Engineer: The target is an autophagy-related protein with this sequence: MAKISFKMEHPLERRQAEAARIREKYPDRIPVIVERAEKSDIPDIDKKKYLVPADLTVGQFVYVVRKRIKLTPEKAIFIFIKNILPPTAAMMSAIYEENKDEDGFLYMTYSGENTFGSLIM

The starting binder is a nanobody: EVQLVESGGGLVQPGGSLTLSCAASGFTVSTSNLAWYRQAPGKKRELVAGIDTDGRTDYMDSVKGRFTISRDNAKNSVYLQMNSLRAEDTAVYYCATDTGESDLNIIVWGQGTLVTVSS

A model of the two together, with the target as the first chain:
């Protein structure tokens, strides 16, 4: 049975209201939704919703996700935004401003493969 | 009110040792992933050491064998034991966590503690 994405589970108006409440309470934080790519065999994440400091880098956030899914050190993880692998040195605040969804969340997908969507002809 | 307060930084000679402490409030360290980061002047903040909820640790290559991260659940605290210190270890050290409360994970830094390694 396919896992329901955050956008499928929650209507737009509720996602917008939640992101707005989070931003009001935590104005210096970035609200992020993290989900596993459908075809990846990497461990699933138990909680999808994160508040990240504005000065956290993508690479530092990748480390947080690794620890949350308890990924062993020898296994790779890649985090994508809109199917593009962002630079690890990029700041999450900059990524957010360029890529935030209309609902106010930043959406990220993680996979054990570096080529997100490359198997789709 | 999630807070992390680092302490134990100071001036030390090369080859010396320091113990950094991180006192946590507003959450429980036993159920959290914890890490130490550092930032030298003009450089990006980098991961130094981490400890997960299962007690599994990891370290950046340049500190392996010299630094040890540990957690004391009774004191709700995290430590970084730093031995065989080198000039390149000079940095502000930050404690960080992701708190696993409810359905919202909050990533928090402390304000940092300065370590200066100089002869």
């Amino acid at each position: 049975m396919a896992k329901i994405s955050f956008k499928m589970e929650h209507p737009l108006e509720r996602r917008q209201a939640e992101a707005a409440r989070i931003r009001e309470k935590y104005p210096d934080r970035i609200p992020v939704i993290v989900e596993r790519a459908e075809k990846s065999d990497i461990p699933d994440i138990d909680k999808k919703k994160y508040l990240v400091p504005a000065d956290l880098t993508v690479g530092q956030f990748v480390y947080v996700v690794r620890k949350r899914i308890k990924l062993t050190p020898e296994k790779a993880i890649f985090i994508f935004i809109k199917n593009i692998l962002p630079p690890t040195a990029a700041m999450m605040s900059a990524i957010y401003e360029e890529n935030k969804d209309e609902d106010g969340f930043l959406y990220m997908t993680y996979s054990g493969e570096n080529t997100f969507g490359s198997l789709i002809m | 009110e999630v807070q992390l307060v680092e302490s134990g930084g100071g001036l030390v000679q090369p080859g010396g040792s320091l113990t950094l402490s991180c006192a946590a409030s507003g959450f429980t360290v036993s159920t959290s992933n914890l890490a130490w980061y550092r930032q030298a002047p003009g450089k990006k903040r980098e991961l130094v050491a981490g400890i997960d909820t299962d007690g599994r640790t990891d370290y950046m290559d340049s500190v392996k064998g010299r630094f040890t991260i540990s957690r004391d659940n009774a004191k709700n605290s995290v430590y970084l034991q730093m031995n065989s210190l080198r000039a390149e270890d000079t940095a502000v050290y930050y404690c960080a966590t992701d708190t696993g409360e409810s359905d919202l994970n909050i990533i928090v830094w402390g304000q940092g503690t300065l370590v200066t390694v100089s002869s």

Where do they meet?

Analyst: Every structure and outcome here is computed, not measured. Numbering runs sequentially along each chain, without an antibody scheme. The binder's CDR3 lies along a target strand, with N105 and I107 making backbone hydrogen bonds to the target's K49 and L51. Nearby, the binder's D52, D54, D58 and D98 form salt bridges with a basic patch: target K67 and R68 on a helix, and K70 just past it. The framework reaches target P53, D55, L56, Q60 and Y63.

Engineer: I'll call the best design so far the parent sequence, and every swap is on the binder. How would G50V+D52Q+D103Y+V108W change the interaction?

Analyst: It's predicted to weaken it greatly. In the parent, D52 and D103 form salt bridges with target K67 and K49, while G50 and V108 only graze the target. This candidate has no reliable pose, so removing two charges while adding bulk is just a possible cause.

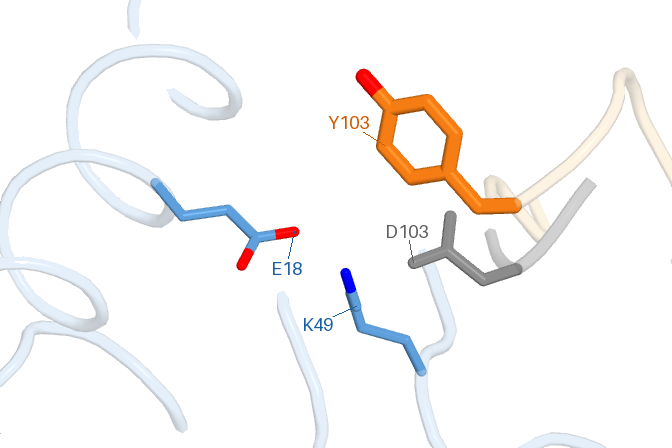
D103Y laid onto the parent's pose near target E18 and K49, with the old side chain gray, the new one orange and target residues blue. Each close-up shows one of several predicted models, with close polar atoms joined by dashes; some don't hold up in repeat predictions, and the text doesn't count them.

Engineer: Is the T99A+L104W candidate going to bind worse?

Analyst: No, better, by prediction, and it becomes the parent sequence. In CDR3, L104 rests on target K49 and L51. Tryptophan keeps both, adds I22, P31, Y50 and F105, and hydrogen-bonds to E18, so its large ring seems to fill a mostly hydrophobic pocket. A99 has no lasting contact, but the two swaps' effects aren't separated here.

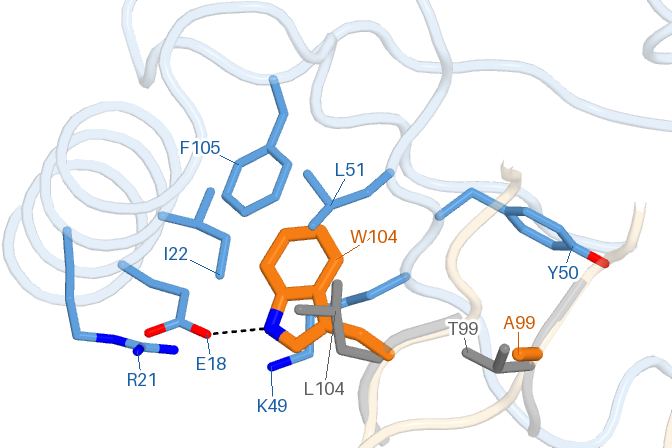
L104W and T99A, with target E18, I22, K49, L51 and F105.

Engineer: How's binding affected by D58L?

Analyst: Very negatively, in the prediction. D58, in CDR2, hydrogen-bonds to target Y63, lies against its ring and pairs with K67. Leucine merely brushes Y63, which suggests this spot needs polar interactions that a hydrocarbon can't supply.

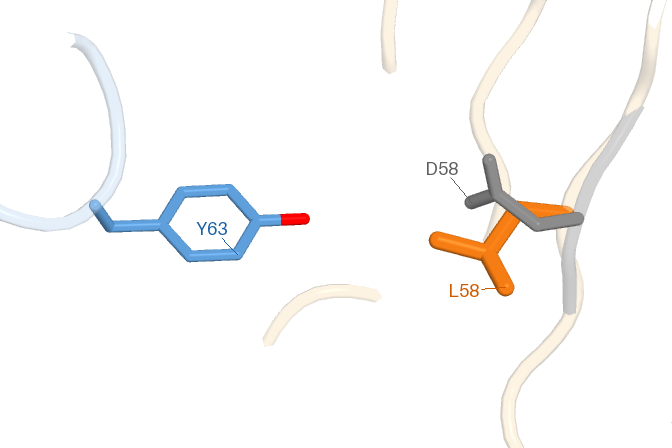
D58L beside target Y63, with the old binder laid onto the new pose.

Engineer: Does G50K+G100Y+S102M+N105D weaken or strengthen the association?

Analyst: It's expected to weaken it severely, and no dependable pose emerges. In the parent, N105 and S102 both hydrogen-bond to target K47, and the glycines make little contact. A lysine near the basic patch or a charge against the strand could be costly, but neither can be singled out.

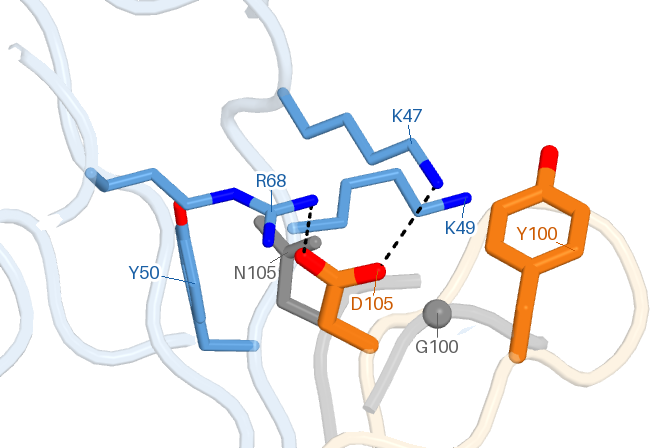
N105D and G100Y, with target K47, K49, Y50 and R68.

Engineer: Would ordering E101V give me a better binder than I have now?

Analyst: Yes, a far better one is predicted, so it's the new parent sequence. The contacts don't explain why: E101 in CDR3 hydrogen-bonds to target Y26, whereas valine only skims K47.

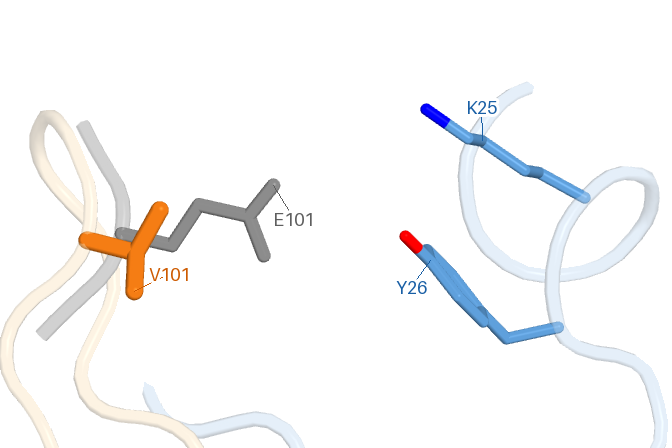
E101V, with target K25 and Y26.

Engineer: What does N33D+D58E+D98I+N105T do to affinity?

Analyst: It lowers predicted affinity sharply. In CDR3, I98 still touches target V64 but loses aspartate's bonds to Y50 and R68. E58 drops the salt bridge to target K67, and D33 in CDR1 loses a hydrogen bond to that residue's backbone. T105 keeps the strand pairing but lets go of target K47 and R68. These polar losses probably add up.

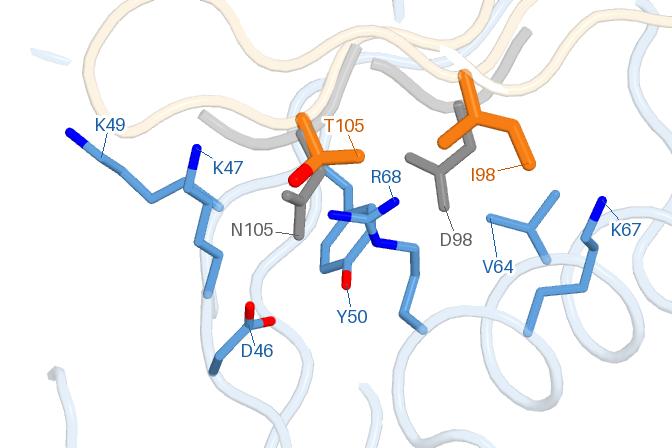
N105T and D98I, with target K47, Y50, V64 and R68.

Engineer: How would W104D+I107L change the interaction?

Analyst: It would weaken it considerably, as modelled. D104 gains salt bridges to target R21 and K49, but gives up most of the pocket and sits near the like-charged E18. L107 keeps most of isoleucine's hydrophobic contacts, so I suspect the lost ring matters more.

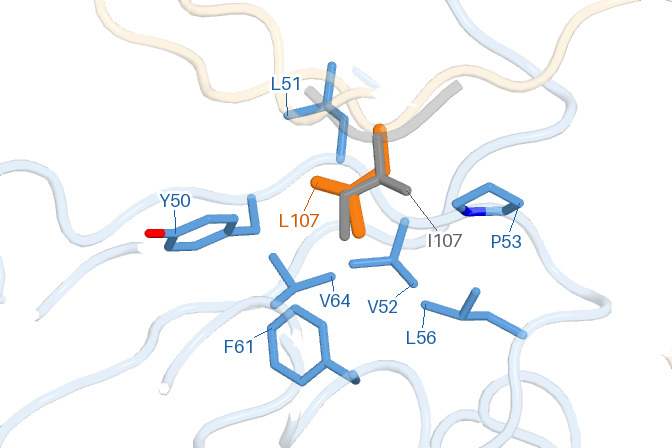
I107L, with target Y50, V52, P53, F61 and V64.

Engineer: Is D98E+G100L+W104M+I106V going to bind worse?

Analyst: Yes, it's predicted to. Methionine at 104 reaches only target I22 and K49, a fraction of what tryptophan covers. E98 retains the hydrogen bond to target Y50 and the bridge to R68, while L100 and V106 settle against target K47 and L51. An underfilled pocket is a plausible cause.

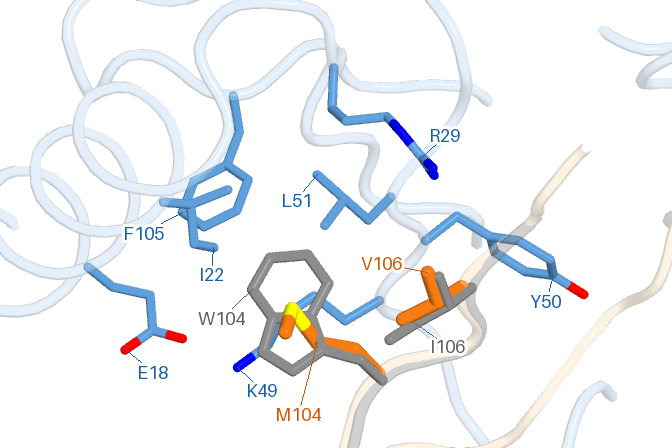
W104M and I106V, with target I22, R29, K49, L51 and F105.

Engineer: How's binding affected by N33D+D98M?

Analyst: Negatively, and the computed drop is large. M98 lies against target Y50, V64 and R68 but makes none of aspartate's polar bonds, and D33 loosens its hold on target K67. Packing alone apparently doesn't make up for those losses.

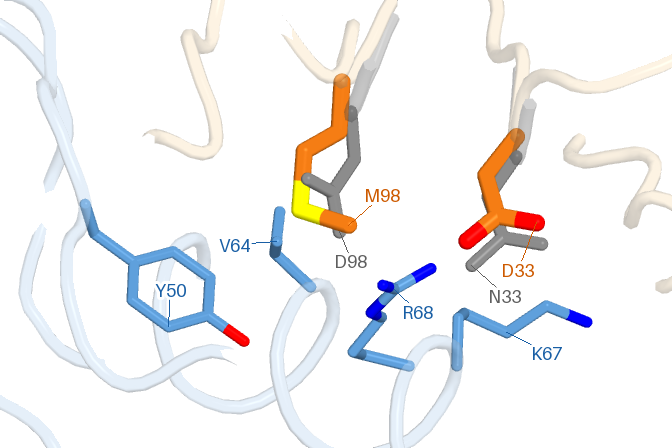
D98M and N33D, with target Y50, V64, K67 and R68.

Engineer: Does D98T+V101E weaken or strengthen the association?

Analyst: It weakens it markedly in the prediction. T98 loses the bridge to target R68 and hardly reaches Y50 or V64. E101 bonds to target K25 and Y26, yet it undoes a favorable swap, so both changes may hurt.

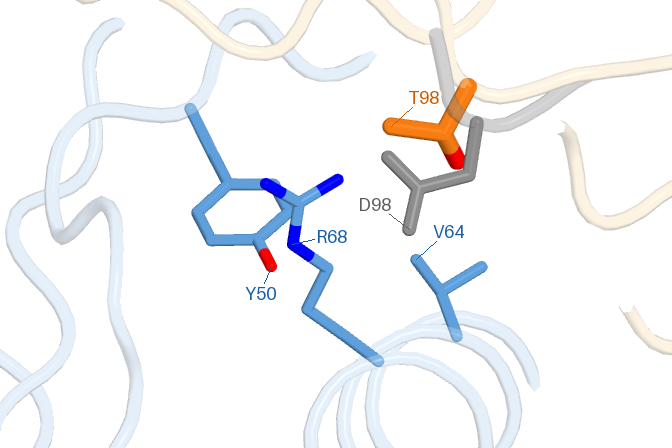
D98T, with target Y50, V64 and R68.

Engineer: Would ordering D52N+D58E give me a better binder?

Analyst: No, the prediction is a much worse one. E58 keeps its contacts with target Y63 and K67, and position 52 is marginal either way. Elsewhere, binder T53 and D54 lose their bonds to target K70, and D98 its hydrogen bond to target Y50. Even these conservative swaps may shift CDR2.

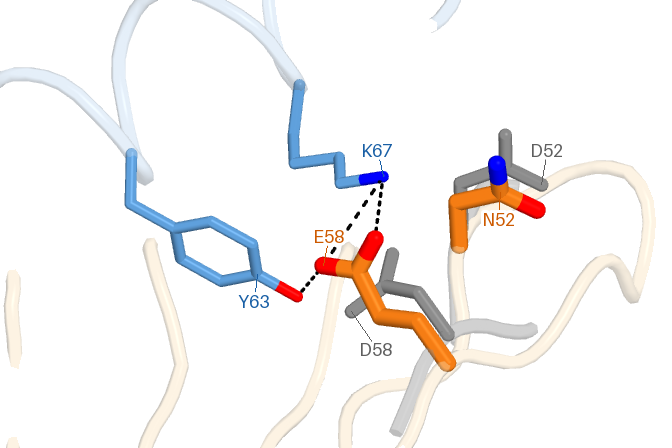
D58E and D52N, with target Y63 and K67.

Engineer: What does G100L+S102G do to affinity?

Analyst: Nothing meaningful; predicted affinity holds steady, and the parent sequence stays. G102 keeps the hydrogen bond to target K47, which runs through the backbone. L100 gains contact with target R68 while binder D98 loses touch with target Y50, perhaps an even trade.

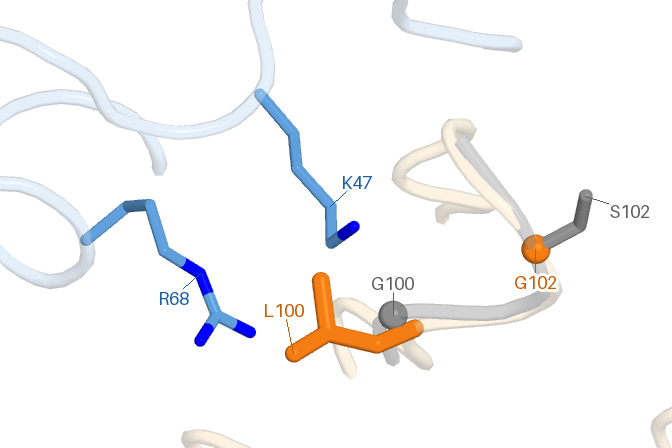
G100L and S102G, with target K47 and R68.

Engineer: How would D98R+D103E change the interaction?

Analyst: It's expected to weaken it greatly. R98 puts a positive charge beside target R68, where aspartate makes a salt bridge. E103 pairs with target K49 just as D103 does, so the charge reversal is the likelier cause.

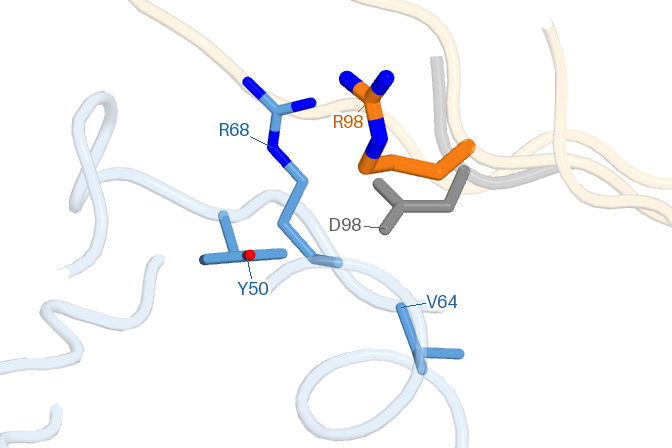
D98R, with target Y50, V64 and R68.

Engineer: Is D98V+V101I going to bind worse?

Analyst: Yes, far worse, as computed. V98 only grazes target V64, with no bonds to Y50 or R68, and position 101 goes from faint contact to none that persists. That again points to the missing carboxylate at 98.

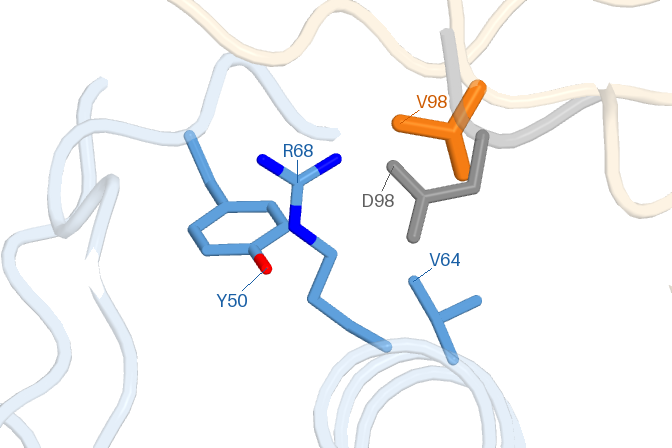
D98V, with target Y50, V64 and R68.

Engineer: How's binding affected by D54Y+W104E?

Analyst: Negatively, by a wide predicted margin. Y54 forfeits CDR2's salt bridge to target K70. E104 pairs with target R21, but sits near the acidic E18 and leaves I22, P31, Y50 and F105 uncovered. A salt bridge at the rim seems a poor substitute for filling the pocket.

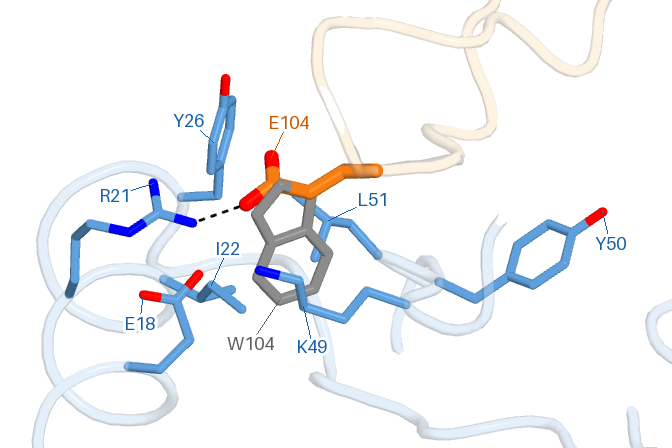
W104E, with target E18, R21, I22, K49 and L51.

Engineer: Does A99T weaken or strengthen the association?

Analyst: It weakens it, in the model. Alanine scarcely meets target R68 and threonine makes no stable contact, so the effect looks indirect: the neighboring D98 loses its hydrogen bond and packing with target Y50.

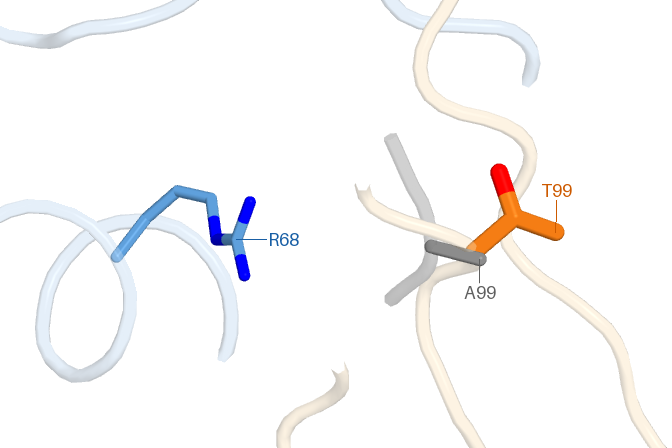
A99T, with target R68.

Engineer: Would ordering L34M+G50W+A99T+I106V give me a better binder?

Analyst: Yes, a better one is predicted, and all four swaps enter the parent sequence. In CDR2, glycine hardly reaches target Y63, whereas W50 spreads across Y63, V64 and K67 on the helix. M34, T99 and V106 make little or no contact. Since A99T alone is unfavorable, the tryptophan is the likeliest source of the gain, though no candidate isolates it.

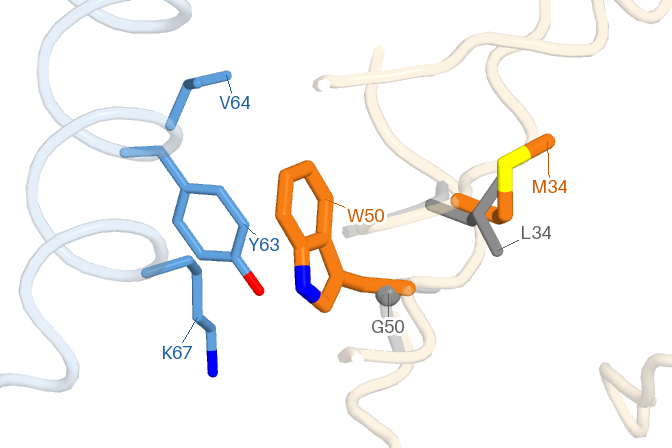
G50W and L34M, with target Y63, V64 and K67.

Engineer: What does N33S+W104P do to affinity?

Analyst: It lowers expected affinity steeply, leaving no trustworthy pose. N33 makes little contact in this parent, while W104 fills the pocket. Proline removes that aromatic ring and could also distort the backbone beside the strand pairing.

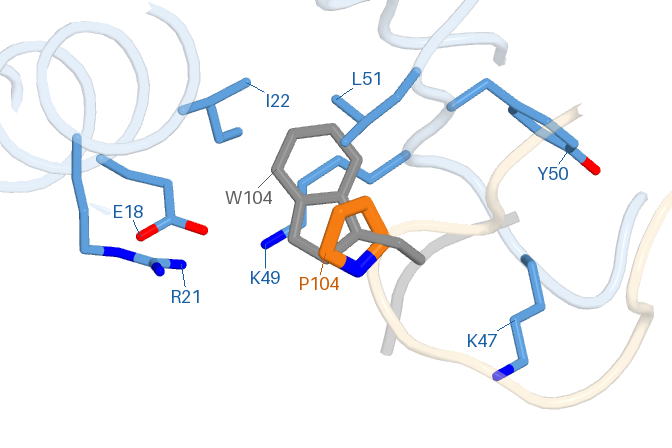
W104P, with target E18, I22, K49, Y50 and L51.

Engineer: How would N33V+D98Y+T99V+D103K change the interaction?

Analyst: It's predicted to weaken it drastically, with too uncertain a pose to read new contacts. N33 and T99 are peripheral in the parent, but D98 and D103 bridge to target R68 and K49. Removing one charge and reversing the other is a reasonable explanation.

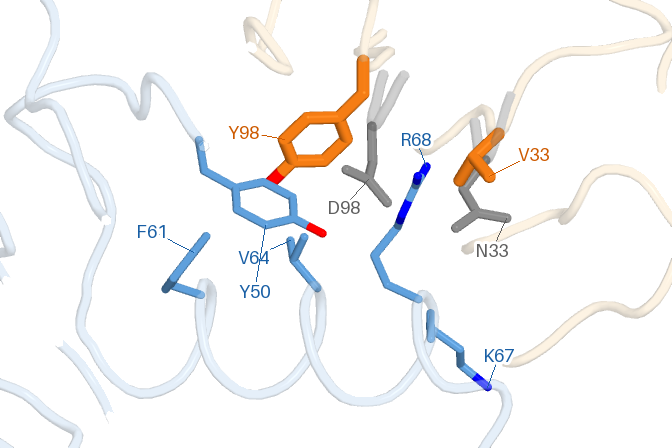
D98Y and N33V, with target Y50, V64, K67 and R68.

Engineer: Which candidate comes out best overall?

Analyst: The one with L34M+G50W+E101V+L104W+I106V relative to the start, position 99 being threonine again. Its modelled interface is confident, and it's predicted to bind far better than the starting nanobody. Its sequence is: EVQLVESGGGLVQPGGSLTLSCAASGFTVSTSNMAWYRQAPGKKRELVAWIDTDGRTDYMDSVKGRFTISRDNAKNSVYLQMNSLRAEDTAVYYCATDTGVSDWNVIVWGQGTLVTVSS

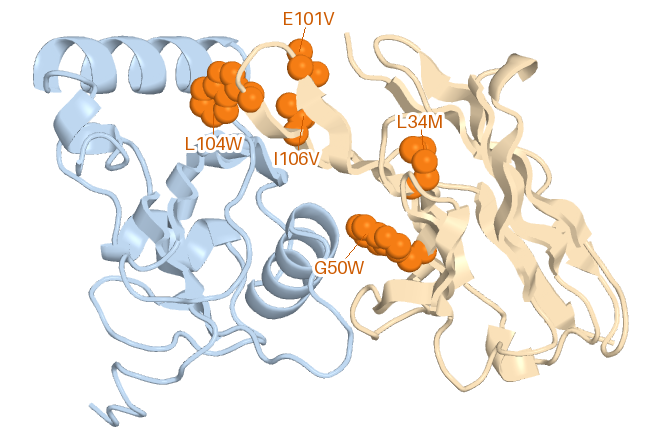
The whole final complex, with the target pale blue, the binder pale orange and side chains that differ from the start as orange spheres.

Engineer: So what does this target want from a binder?

Analyst: The predictions favor a CDR3 that pairs with the target's K49 to L51 strand through N105 and I107, with a hydrophobic anchor at each end. Tryptophan at 104 fills the pocket around target I22, P31 and F105, and isoleucine at 107 sits among target V52, P53, F61 and V64. A tryptophan at binder position 50 appears to suit the helix beside them.

They also favor acids facing the target's basic residues: D58 to K67, D98 to R68, D54 to K70 and D103 to K49. Only D58 is tested alone, but every candidate lacking an acid at 98 fares far worse. Valine is strongly preferred over glutamate at 101, for reasons the contacts don't reveal, while leucine at 100 with glycine at 102 is tolerated.

On this evidence, avoid smaller, acidic or proline residues at 104, neutral or positive ones at 98, and leucine at 58. Be wary even of conservative swaps among the CDR2 aspartates.